The binder covers a surface of the bacterial small ribosomal subunit protein bS16 where β-strands run beside a helix and several loop residues. This surface offers acidic side chains, hydrophobic side chains and backbone groups available for hydrogen bonding. The binder is a nanobody (VHH), and its residues are numbered sequentially along the chain rather than by an antibody scheme.

The target sequence is: MSVKIRLKRMGMKKKPFYRVVVADERSPRDGRFIEEIGYYDPMTEPATVKIDVESAKQWLKNGAQPTDTARVLLKKSGVIEG

The starting nanobody sequence is: QLQLVESGGGLVQAGGSLRLSCTASGSVSTMGWFRQGPGKEREFVASIQWSDGTTYYADSVKGRFTISRDNAKNTLYLQMNSLKSEDTAVYYCAARADIPGEVSRRHWGKGTRVTVSS

All complexes described here are computed models, and the binding outcomes are predictions drawn from them, not measurements.

In the starting complex, binder R96 forms salt bridges with target E35 and D52 and hydrogen bonds to target S55 and the E36 backbone. Binder R106 also pairs with target E35 and hydrogen bonds to S55 and Q58 in the helix. Binder F44 rests against target I34 and W59, binder Y56 against target F33 and I34, and binder V103 along the target strand from E36 to G38. Each mutant is built on, and compared with, the best design so far, termed the parent. Mutations always refer to the binder.

According to the structural model, the double mutation S47R and I99V increases binding to the target. Binder S47 only grazes target I34, whereas R47 hydrogen bonds to the backbone of target F33 and I34. Position 99 makes no lasting contact as either residue. Elsewhere, binder D59 gives up its hydrogen bond to target M1 for a salt bridge with target R26, while approaching the like-charged D24, and binder R96 loses its packing on target E35 and its bond to the E36 backbone. The longer reach of arginine is a plausible source of the gain, although this mutant does not separate the two mutations. Both are carried forward in the new parent.

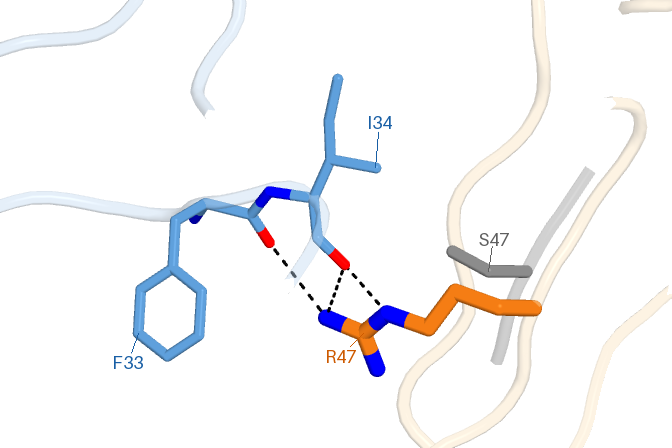
The S47R site, with the old side chain in gray, the new one in orange, and target F33 and I34 in blue. Dashes in these pictures mark polar contacts in a single prediction; some don't hold up in repeat predictions, and the text doesn't count them.

For G101Y, predicted affinity is severely compromised. Binder G101 makes only glancing contact with target Y39, and the mutant cannot be placed reliably on the target. Glycine needs little room and permits backbone angles that other residues disfavor, so tyrosine may crowd or reshape this loop. The parent is retained.

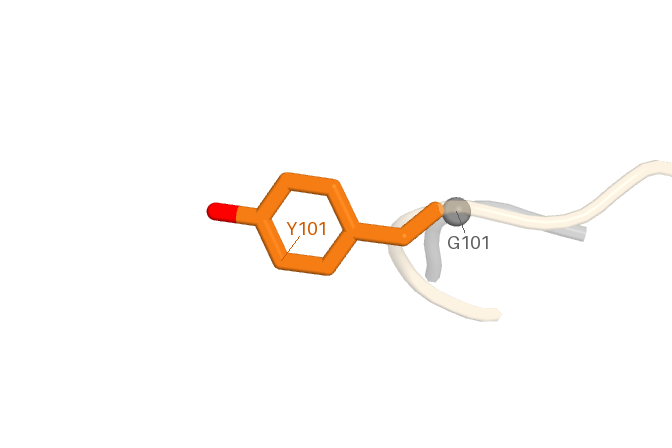
The G101Y site, with no target residue near enough to be drawn.

Modelled against the target, the mutant carrying Y56L and S104Y shows a loss in affinity. In the parent, binder Y56 lies against target R32, F33 and I34, and leucine keeps F33 and I34 but loses R32. Binder S104 merely brushes target D52, while Y104 hydrogen bonds to target R19 and E36 and covers the strand from E36 to Y39. At the same time, binder V103 loses its hold on that strand. The new tyrosine thus appears to displace an existing contact, but either mutation could be responsible for the loss, and neither is kept.

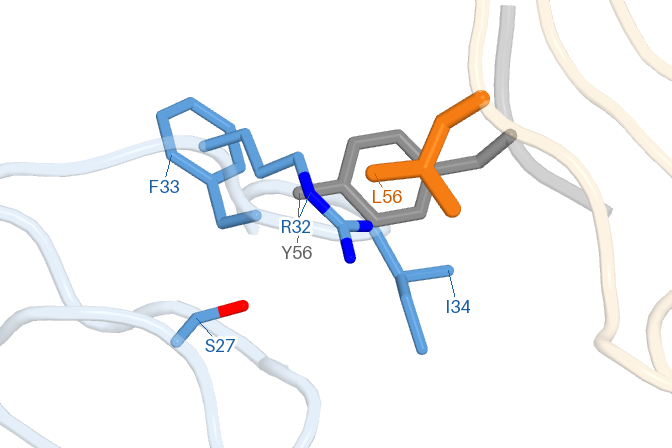
The Y56L site, with target S27, R32, F33 and I34.

The R96K mutation is predicted to compromise affinity for the target. Lysine preserves the salt bridges with target E35 and D52, packs against E35 and bonds to the E36 backbone, but the hydrogen bond to target S55 disappears. Added contacts elsewhere, including binder V103 with target Y39, do not compensate. Positive charge alone seems insufficient here, perhaps because the broad guanidinium group of arginine can engage the acids and the serine together. The parent keeps R96.

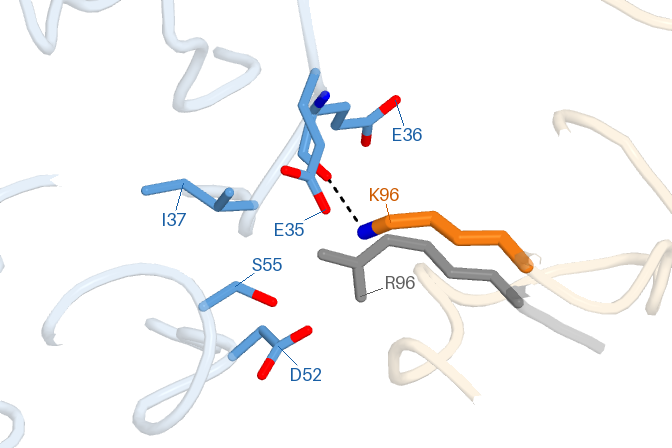
The R96K site, with target E35, E36, I37, D52 and S55.

With R96Y and R106K together, computed binding worsens sharply. In the parent, both arginines pair with target E35 and hydrogen bond to target S55. The mutant yields no dependable bound arrangement, so its contacts cannot be read. Tyrosine removes a charge beside the target's acids and lysine offers fewer hydrogen bond donors than arginine, and either change may contribute. The pair is discarded.

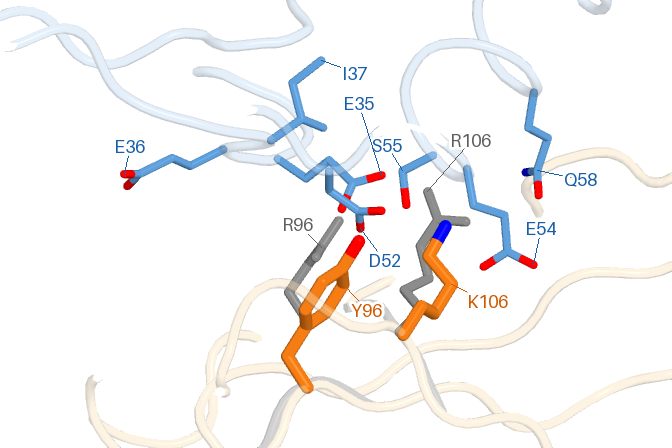
R106K and R96Y laid onto the parent's pose, with target E35, E36, I37, D52, E54, S55 and Q58.

Combining R96H with G101T pushes predicted binding far downward. The model finds no convincing placement for this mutant. Histidine is shorter than arginine and mostly neutral, making it a poor substitute in the salt bridges to target E35 and D52, while threonine puts a branched side chain in place of the glycine near target Y39. Other single mutations at both positions are already unfavorable, so the loss cannot be assigned to one of them. The parent stands.

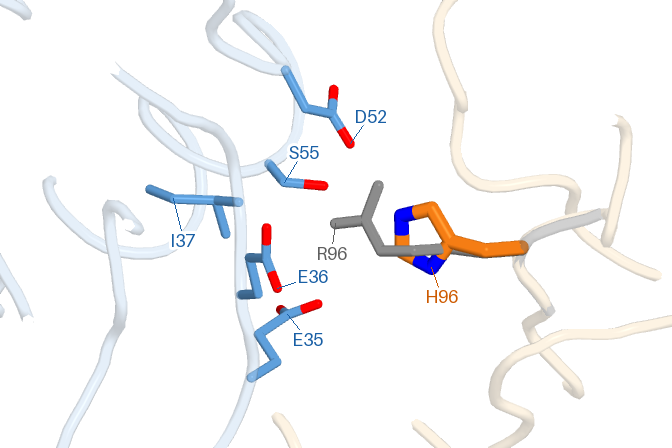
R96H laid onto the parent's pose, with target E35, E36, I37, D52 and S55.

According to the model, R106G greatly decreases binding to the target. The mutation deletes the side chain that pairs with target E35 and hydrogen bonds to target S55 and Q58, and the position of the binder becomes uncertain. This suggests that R106 anchors the binder across strand and helix, although the added flexibility of glycine may also matter. R106 is retained.

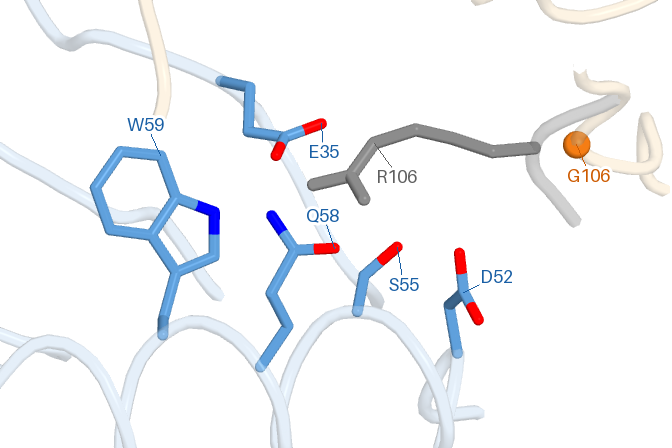
R106G laid onto the parent's pose, with target E35, D52, S55, Q58 and W59.

For R106H, expected affinity is compromised. Histidine still hydrogen bonds to target E35 and S55, which may explain why it costs less than glycine, but it loses the salt bridge and the bond to target Q58. Binder R47 also loses its bond to the target F33 backbone. A polar side chain appears to do only part of the work of a long, charged one, and the mutation is not adopted.

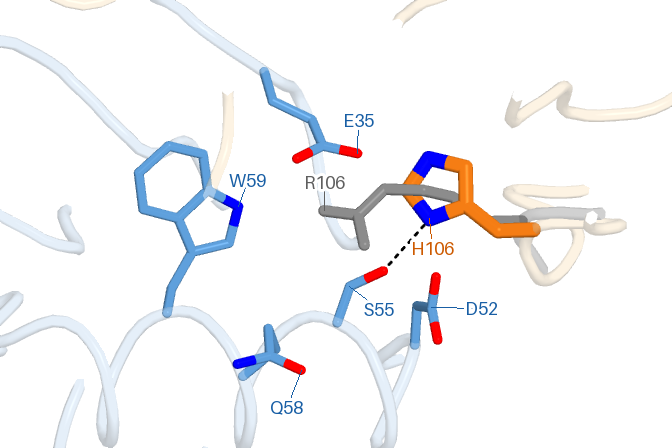
The R106H site, with target E35, D52, S55, Q58 and W59.

The mutant carrying R96K and P100A, modelled against the target, shows a large loss in affinity. Binder P100 has no persistent target contact, yet this mutant lacks a well-defined binding mode, whereas R96K alone keeps its salt bridges and suffers less. P100A therefore seems to add damage, at least alongside K96, possibly because the rigid proline ring helps to shape the binding loop. Neither mutation is carried forward.

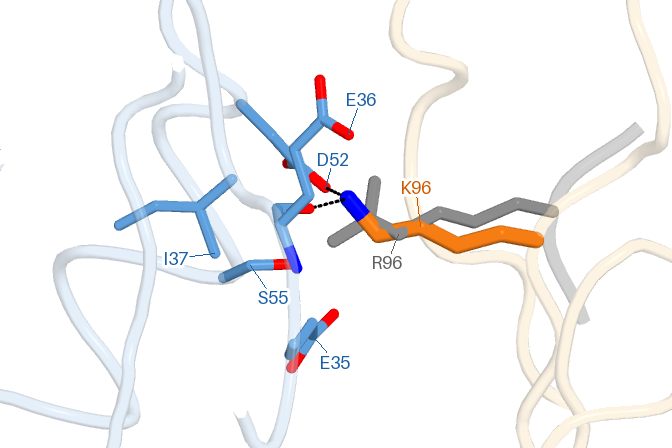
The R96K site in this double mutant, with target E35, E36, I37, D52 and S55.

The G101M mutation strongly compromises predicted affinity. Methionine only skims target F17 and Y39, and binder R96 gains a hydrogen bond to the target E36 backbone, so the contacts do not explain the loss. Since a flexible side chain fares badly here, as an aromatic one does, the loop may depend on the backbone freedom or small size of glycine. The parent keeps G101.

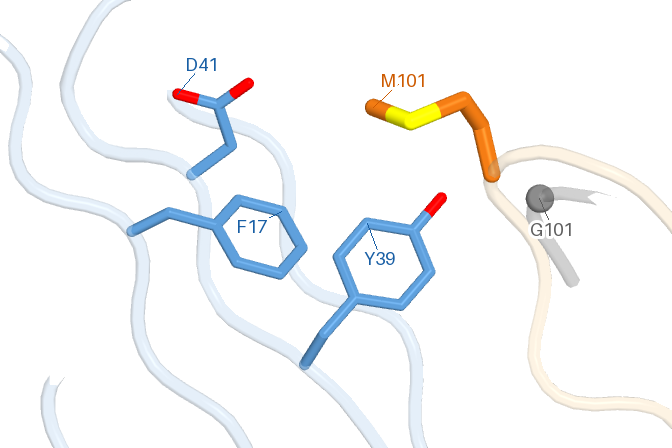
The G101M site, with target F17, Y39 and D41.

Modelled binding with Y56M and R106H worsens. Methionine maintains the packing of binder Y56 against target R32, F33 and I34. H106 again hydrogen bonds to target E35 and S55 without a salt bridge, and target Q58 now bonds to binder E41 instead. R106H is unfavorable by itself and could account for the result. Y56M does not rescue it, and both are set aside.

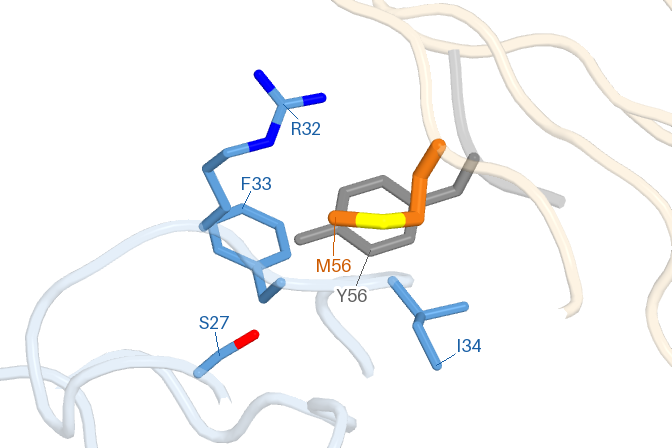
The Y56M site, with target S27, R32, F33 and I34.

V103H pushes computed binding steeply downward. In the parent, this valine sits against target E36, I37 and G38, and with histidine no trustworthy complex emerges. A compact, nonpolar side chain probably fits closely over this stretch of strand, where a larger polar ring would be hard to accommodate. The parent is unchanged.

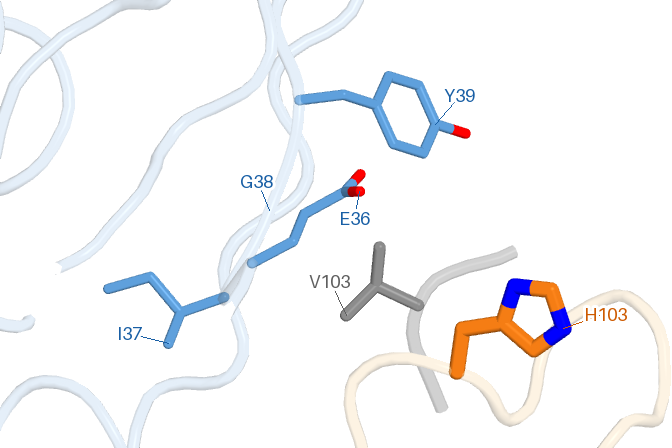
V103H laid onto the parent's pose, with target E36, I37, G38 and Y39.

According to the structural model, Y56A combined with S104G decreases binding to the target. Alanine loses target R32 and scarcely reaches F33 and I34, while glycine gives up the faint contact of binder S104 with target D52. Loss of the aromatic packing is the more visible change, but a loosened loop at position 104 cannot be excluded as a cause. Neither mutation is kept.

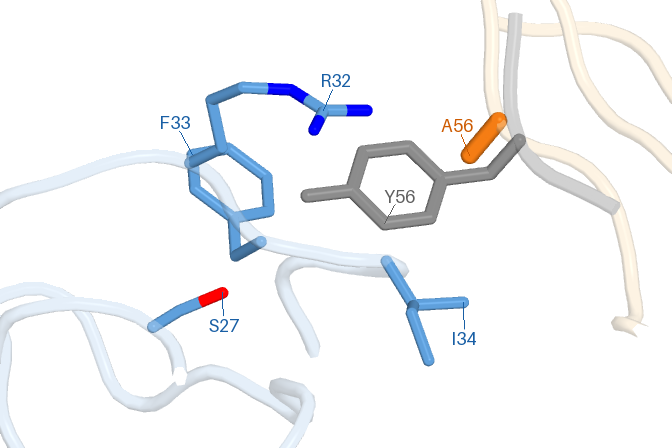
The Y56A site, with target S27, R32, F33 and I34.

For D98R, predicted affinity is improved. Neither aspartate nor arginine makes a stable contact with the target, and the only new contact is between binder E41 and target K61, so direct interactions offer little explanation. Reversing a negative charge in the loop that approaches target E35 and D52 may improve longer-range electrostatics, or it may alter the conformation of that loop. This mutant becomes the parent.

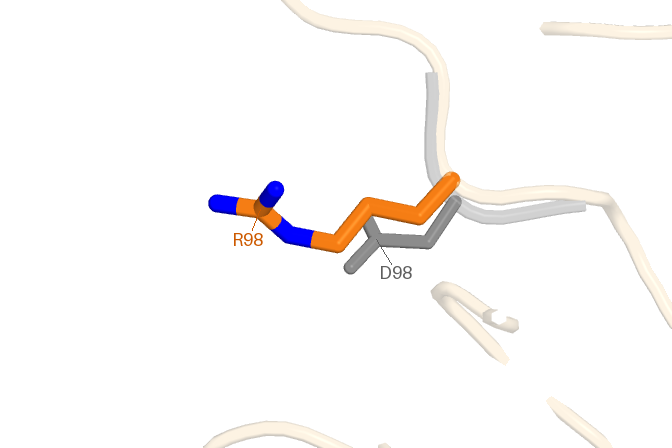
The D98R site, with no target residue near enough to be drawn.

Mutant R47V, modelled against the target, shows a loss in affinity. The valine side chain cannot hydrogen bond to the backbone of target F33 and I34 and, like the original serine, only grazes I34. Binder T55 and Y56 also lose their contacts with target R32. This single mutation supports the earlier inference that a long hydrogen bond donor is useful at position 47, and R47 stays.

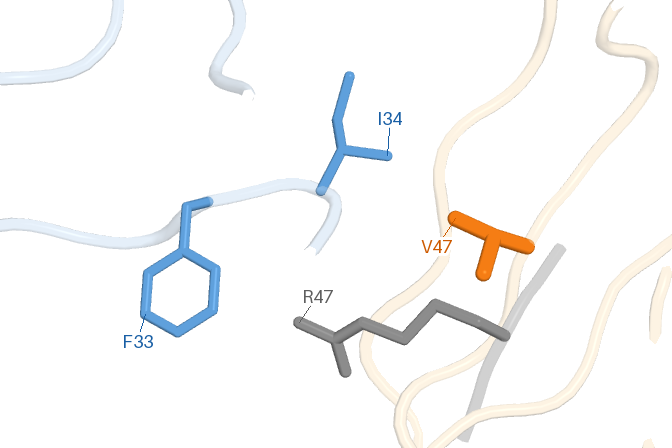
The R47V site, with target F33 and I34.

The T30I mutation is predicted to boost affinity for the target. Binder T30 has no sustained contact, whereas isoleucine lightly touches target I34 and E35. The larger nonpolar side chain may extend the hydrophobic cover around I34, although such light contact is only a tentative explanation. The mutation is carried forward.

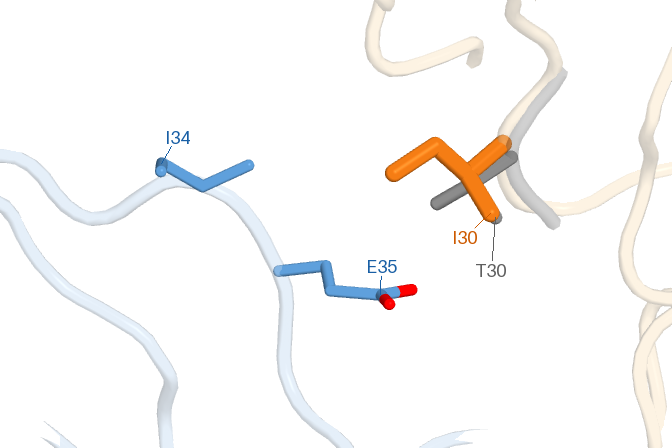
The T30I site, with target I34 and E35.

The best design overall carries T30I, S47R, D98R and I99V. It is predicted to bind far better than the starting nanobody, and its interface is modelled with confidence.

Its sequence is: QLQLVESGGGLVQAGGSLRLSCTASGSVSIMGWFRQGPGKEREFVARIQWSDGTTYYADSVKGRFTISRDNAKNTLYLQMNSLKSEDTAVYYCAARARVPGEVSRRHWGKGTRVTVSS

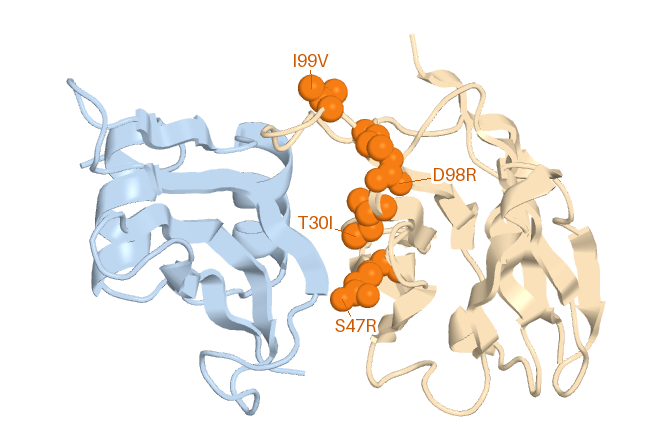
The whole final complex, with the target in pale blue, the binder in pale orange, and the side chains that differ from the start as orange spheres.

The predictions favor a binder that meets target E35, D52 and S55 with arginines at positions 96 and 106, and that reaches the backbone of target F33 and I34 with another arginine at position 47. The favored design packs the aromatic F44 against target I34 and W59, Y56 against target R32 to I34, and a compact valine at position 103 against target E36 to G38. The evidence for Y56 comes only from double mutants, and F44 is untested. Also untested are the surrounding polar contacts of binder E41 with target K61, binder D59 with target R26, and binder E102 with target Y39.

Away from the main contacts, the models prefer isoleucine to threonine at binder position 30 and arginine to aspartate at position 98, and they favor keeping G101 and probably P100, presumably for loop shape. They disfavor shortening or neutralizing the interface arginines, even by the conservative change to lysine at position 96, as well as adding a side chain at position 101 or placing a bulky polar ring at position 103.